A nanobody against a Blautia fibronectin type-III domain-containing protein

Target sequence: MQFFADLWHDGPQAGVKYYYYVVACKNGTTYNWKPSDNKYDDDEYDVITSGCSTAATASVSNTTIGKTKITSGKSSKGKVNLKWQKVNGAAGYVVYRSTKKGSRYTKIAEITKGSTVKYTDKTAKKGKKNYYKVRAVKANEAGVDVFSAYSAAKAVKVK

Starting nanobody sequence: QVKLEESGGGLVQAGGSLRLSCAASERIFDVNAMAWFRQAPGAEREFVAVIGWISGGTYYADSVKGRFTISRDNAKVTVYLQMNNLKREDTAVYFCAVSNTPRDPRYSRFYAYWGQGTQVTVSS

This is the structural model for those sequences.
Amino acid sequence: MQFFADLWHDGPQAGVKYYYYVVACKNGTTYNWKPSDNKYDDDEYDVITSGCSTAATASVSNTTIGKTKITSGKSSKGKVNLKWQKVNGAAGYVVYRSTKKGSRYTKIAEITKGSTVKYTDKTAKKGKKNYYKVRAVKANEAGVDVFSAYSAAKAVKVK
Amino acid sequence: QVKLEESGGGLVQAGGSLRLSCAASERIFDVNAMAWFRQAPGAEREFVAVIGWISGGTYYADSVKGRFTISRDNAKVTVYLQMNNLKREDTAVYFCAVSNTPRDPRYSRFYAYWGQGTQVTVSS
């Protein structure tokens, strides 16, 4: 049974349901609990075990959050004004930029309000296409941020 | 390489307060959480508090709930720990840490970056 080995070495993992039961042991004596008579049969073995308790369950929620879509990207005077779809349940967003569509994205903004769905990039690479992606973010029950998948890249020619 | 630098530790009388700060040397690509751990002499490092970096969601060890408050300033890439009503058992080296995974924040092995620690000593 992999159940105890996972808990023993790594601790509880998010999104995994764990089942716990307790076995009582006493030095070198076996007790065989029998549900029908509600007694331990300790005469047969030199190792103590109790009957299993009812399994208890514990889990950490497997929190997810949906990706967004950039709905607008407009440039003037070396700046890029971005807007994206609000994601239900988001506590905030992260904005990324690259001059290459498929690689080398860097974080350019951290938005700490789920209702804020726009950003002005004042550091865009003027005279080039800039590619933007956004991720939505929310907290799980343990106070840790969970990120959505990246949005599709939005290309903006910066003038 | 990202470096974390704690400050604000020191000697304080029981019942007093301290505020710890931990600043990162540069912006980190993705941060799921920042946290505080502590290690008393002869003890294992233990979880104190965590904050979700974007969301501001928090979680506290039972031993510090109601007395300690974690906060962050995203622009300064800094996490804080306000410690009130300090007790002798709060005496420890306090470490800040950064997680880049949504795994259980109570376990030190899930943190990618660690500070050097700052000493907090609570006298009676």

Residues are numbered sequentially along each chain shown, not by an antibody numbering scheme. The site lay mainly on the target's strands. In the nanobody's CDR1, I28 made a backbone hydrogen bond to target K107, F29 rested on target Y96 and T106, and D30 met target Y96 and R135. Binder N32, A33, G52, S55, Y59 and P105 gathered around the target stretch from A139 to F147, while W53 and I54 also reached target E110.

Nothing was measured in a laboratory: all structures and outcomes came from computation. Each mutant was made from, and compared with, the best design so far, called the baseline.

Mutant 1. The model indicated that N32Y with R109E weakened the interface with the target. In CDR1, N32 had hydrogen-bonded to the backbone of target D145 and packed against F147. Tyrosine kept the packing but gave up the bonds, and binder I28 and D30 lost their polar links to the target too. CDR3 position 109 had no stable contact with either charge. The loss of asparagine's small polar side chain was the likelier cause, although the mutations were not separated. The baseline stood.

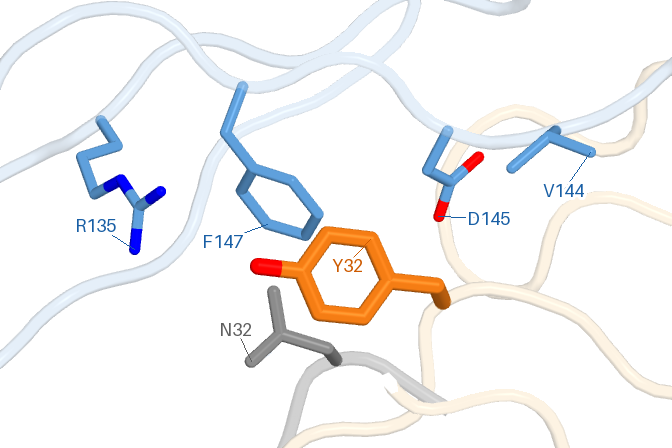
N32Y near target R135, V144, D145 and F147, with the old side chain in gray, the new one in orange and target residues in blue. Here and below, any dashes link polar atoms that lie close in one sampled model; the text counts only contacts that most of the models share.

Mutant 2. In this binder, W53H was predicted to reduce binding. Histidine in CDR2 preserved tryptophan's hydrogen bond to target E110 and its backbone bond to D145. However, the nanobody shifted, parting binder I28 from target K107 and binder F29 from target Y96 and T106. The larger ring may have supported the orientation that let CDR1 reach the target. W53 was retained.

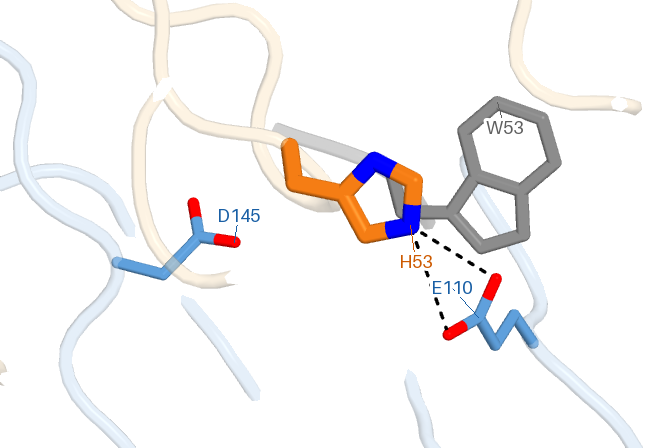
W53H beside target E110 and D145.

Mutant 3. The CDR3 pair P102M and R103H probably made a worse binder, by the calculation. P102 had only brushed target N140 and V144 to V146, whereas methionine packed against V146. Position 103 grazed target V144 before and after. These contacts did not explain the decline, though removing a proline can loosen a loop. Neither mutation was kept.

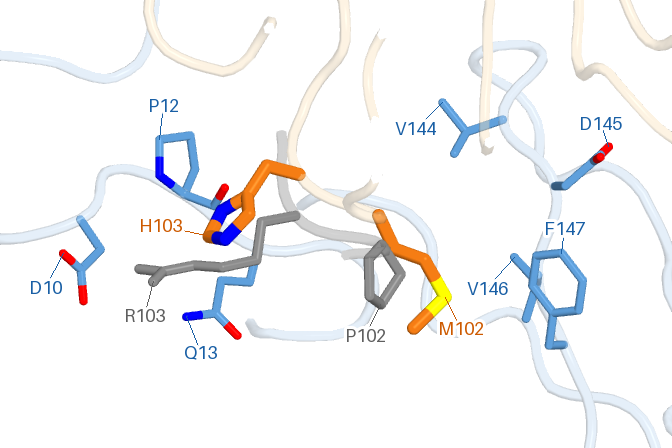
P102M and R103H, with target residues including V144, D145, V146 and F147.

Mutant 4. According to the model, D30Y strengthened the interface. The CDR1 aspartate had formed a hydrogen bond with target Y96 and a salt bridge with R135. Tyrosine made no lasting contact, and the nanobody settled in a different position, so no new bond at this residue accounted for the gain. Charged groups are costly to strip of water, and the salt bridge may have been worth less than the freedom to reposition. D30Y entered the baseline.

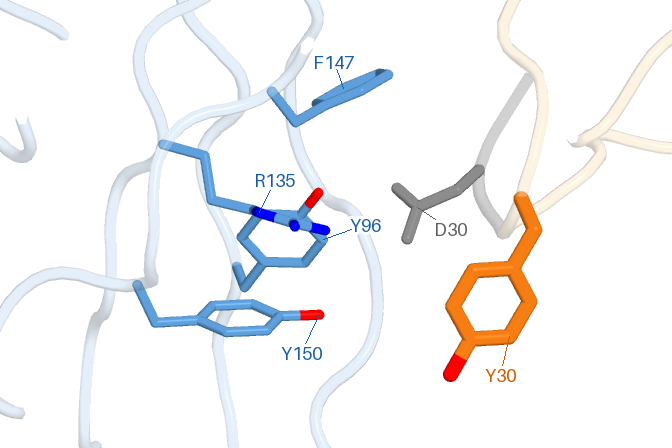
D30Y with target Y96, R135, F147 and Y150.

Mutant 5. I28H was expected to reduce binding sharply. I28 had bonded through its backbone to target K107, which histidine scarcely reached. As the nanobody moved, neighbouring F29 came away from target Y96 and T106. Since the lost bond belonged to the backbone, the branched, nonpolar isoleucine probably acted indirectly, by shaping CDR1. The baseline was unchanged.

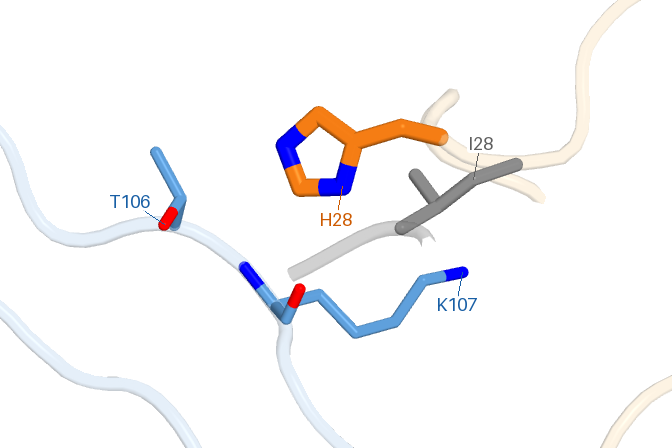
I28H next to target T106 and K107.

Mutant 6. P105W was judged likely to give a much worse binder. This CDR3 proline had sat against target A142 and V144. Tryptophan kept V144 but exchanged A142 for D145, and the binding position changed. A compact, rigid ring apparently suited these small nonpolar residues better than a bulky indole. The mutation was discarded.

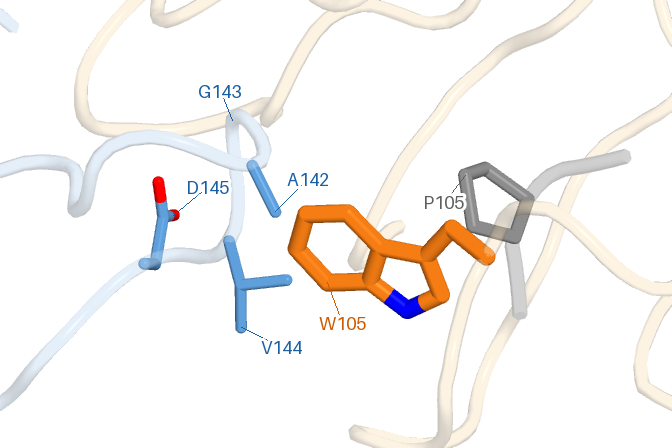
P105W against target A142, G143, V144 and D145.

Mutant 7. The model indicated that I28E greatly weakened the interface. Glutamate might have paired with the positive charge of target K107, but it found no stable partner, and the backbone bond disappeared. The nanobody again shifted, lifting its F29 off target Y96 and T106. Two different polar replacements had now disturbed the same contacts, supporting a structural role for isoleucine, which was retained.

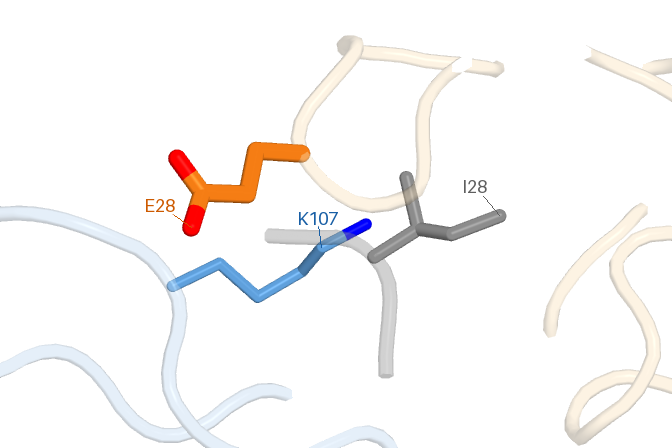
I28E with target K107.

Mutant 8. Together, R27Y and P105I were predicted to reduce binding substantially. In the baseline, R27 of CDR1 formed a salt bridge with target E110; uncharged tyrosine made no persistent contact. Isoleucine at 105 still packed on target V144 but, like tryptophan, lost A142, and the nanobody moved. Either loss could have contributed, and both mutations were dropped.

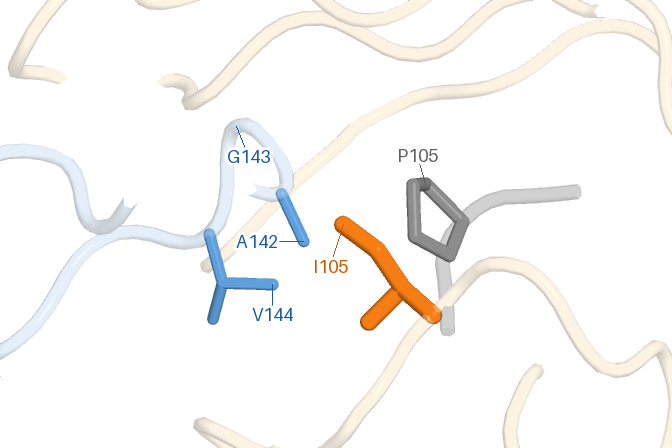
P105I beside target A142, G143 and V144.

Mutant 9. The calculation marked F29L as probably a far worse binder. F29 had lain against target Y96, T106 and K107, whereas leucine only skimmed K107. The nanobody shifted, and new packing between its I54 and target D145 did not compensate. Nonpolar character alone seemed insufficient here; the patch probably needed the reach and flat face of an aromatic ring. F29 stayed.

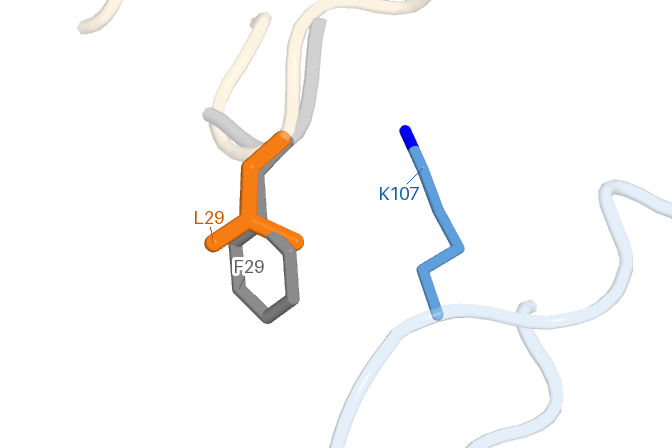
F29L near target K107, with the old binder laid onto the new pose.

Mutant 10. In the model, N32S markedly weakened the interface. Asparagine had engaged the backbone of target D145 through both its own backbone and its side chain. Serine made only glancing contact, from a shifted position. Both a larger and a smaller residue had now lost these bonds, suggesting that the length and amide group of asparagine fitted the exposed strand backbone. The baseline stood.

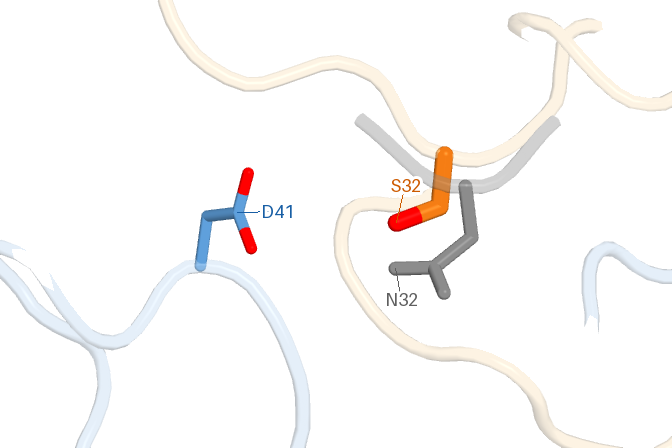
N32S with target D41, the old binder being laid onto the new pose.

Mutant 11. In this binder, T58I with Y107Q was predicted to boost binding. Position 58 in CDR2 only grazed target G143 with either side chain, and position 107 in CDR3 had no regular contact before or after. The gains appeared elsewhere as the nanobody repositioned: framework V2 packed on target N38, binder Y30 packed on target W33, and binder N100 hydrogen-bonded to the backbone of that tryptophan. The effect was presumably indirect, and neither mutation could be credited alone. Both joined D30Y in the baseline.

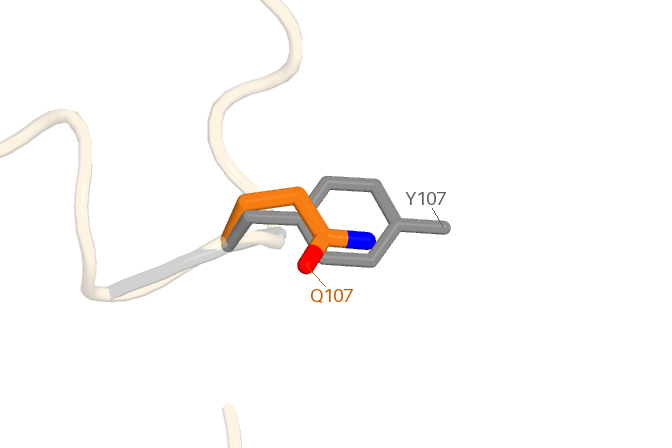
Y107Q, with the old binder laid onto the new pose and no target residue close enough to be drawn.

Mutant 12. I51K probably gave a much poorer binder in the prediction. Both side chains at this CDR2 position made only marginal contact with target G143. Yet the nanobody moved, and although its I54 gained packing on target D145, its V2 and F29 lost their links to target N38, and its I28 the bond to target K107. Position 51 commonly points into an antibody domain, where a charge could have unsettled the loop. Isoleucine was retained.

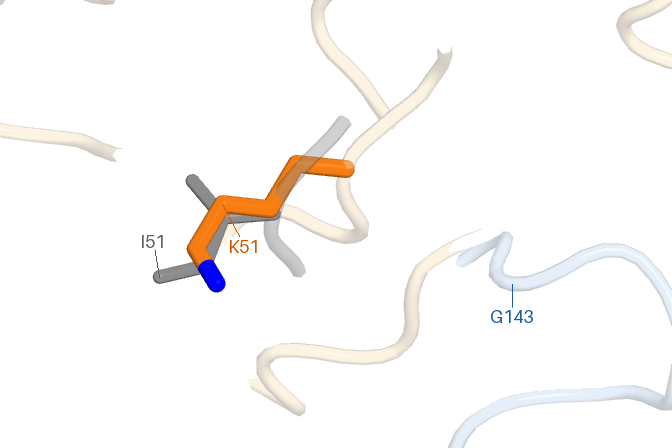
I51K near target G143.

Mutant 13. The model indicated that S55T with G57I, both in CDR2, severely weakened the interface. Threonine kept serine's hydrogen bonds to target D145 and its packing on K138 and A139, adding packing on A91 and D145. Isoleucine pressed on target G143, which glycine had hardly met. Binder I54 and Y59 also gained contacts, but the nanobody shifted: its V2 left target N38, and its F29 lost the bond to N38 and the packing on target Y40. Extra bulk in CDR2 may have levered the other side away. Neither mutation was adopted.

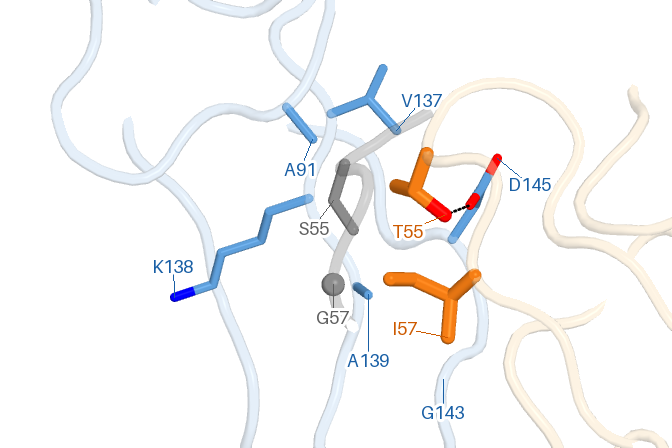
S55T and G57I among target A91, V137, K138, A139, G143 and D145.

Mutant 14. The CDR3 mutations R109D and A112Q were computed to reduce binding heavily. R109 had lightly touched target T30, N32 and T57, and A112 had made a backbone hydrogen bond to target K34. Neither replacement held a contact. In the shifted complex, binder V2, I28 and F29 lost links to target N38 or K107, and binder R27 came close to the like charge of K107. The charge reversal or the larger residue at 112 may have displaced the loop. The baseline was kept.

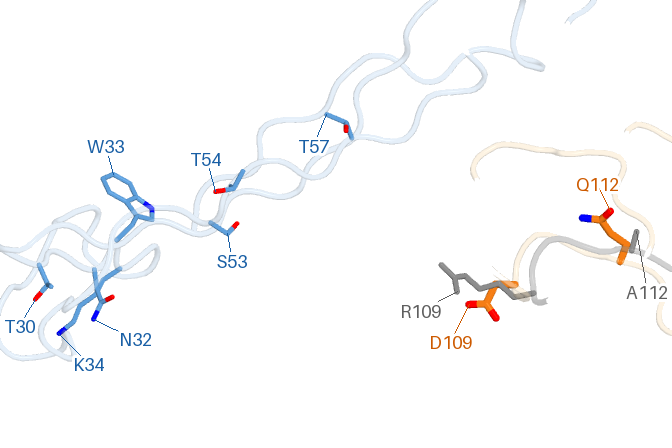
R109D and A112Q, with target residues including T30, N32, W33, K34 and T57.

Mutant 15. S55I with R109Y was predicted to be a far worse binder. The model could not place this mutant reliably, so no new contacts could be assigned. Isoleucine lacked the hydroxyl with which S55 had bonded to target D145, and tyrosine removed the charge of R109. Added bulk at 55 was a plausible cause, as with threonine, but neither replacement was tested alone. The mutant was set aside.

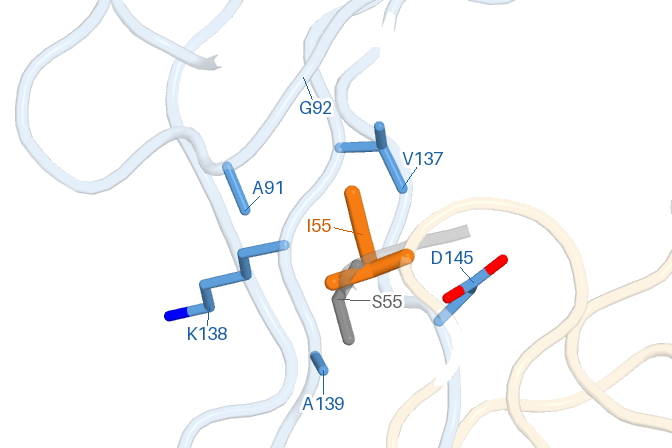
S55I with target A91, G92, V137, K138, A139 and D145.

The best design was mutant 11, carrying D30Y, T58I and Y107Q. It was predicted to bind far better than the start, with a confidently modelled interface.

Final sequence: QVKLEESGGGLVQAGGSLRLSCAASERIFYVNAMAWFRQAPGAEREFVAVIGWISGGIYYADSVKGRFTISRDNAKVTVYLQMNNLKREDTAVYFCAVSNTPRDPRQSRFYAYWGQGTQVTVSS

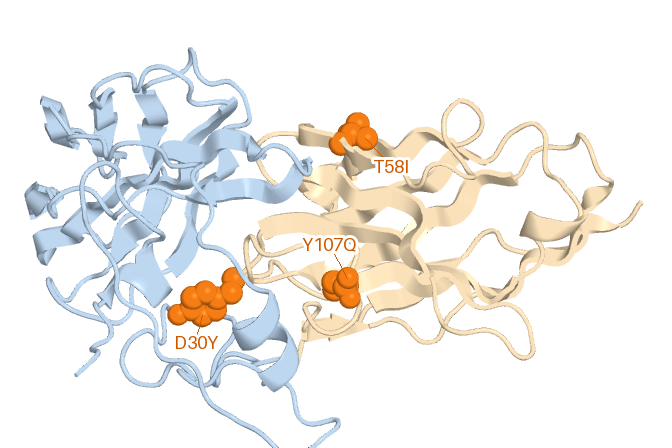
The final complex, with the target in pale blue, the binder in pale orange and side chains that differ from the start as orange spheres.

The predictions favored a binder that held the target's strands while reaching the loop residues between W33 and D42. In CDR1, they favored a branched nonpolar residue at 28, an aromatic F29 against target N38, Y40, Y96, T106 and K107, and asparagine at 32 for the backbone of target D145. Tyrosine was preferred to aspartate at 30, where it finally packed on target W33 and P35 and hydrogen-bonded to D41 and D42.

In CDR2, the favored arrangement had a large W53 bonding to target E110, a nonpolar I54 on target G92, V94 and V137, and a small hydroxyl-bearing S55 at target D145. In CDR3, it had compact P105 on target A142 and V144, with N100 and A112 bonding to target W33 and K34. The predictions argued against polar residues at 28, a charge at 51, larger residues at 105 and, less certainly, bulk at 55 and 57 or replacement of R27, R109 and A112. Added local packing was not favored when it came at the cost of CDR1's hold on the target.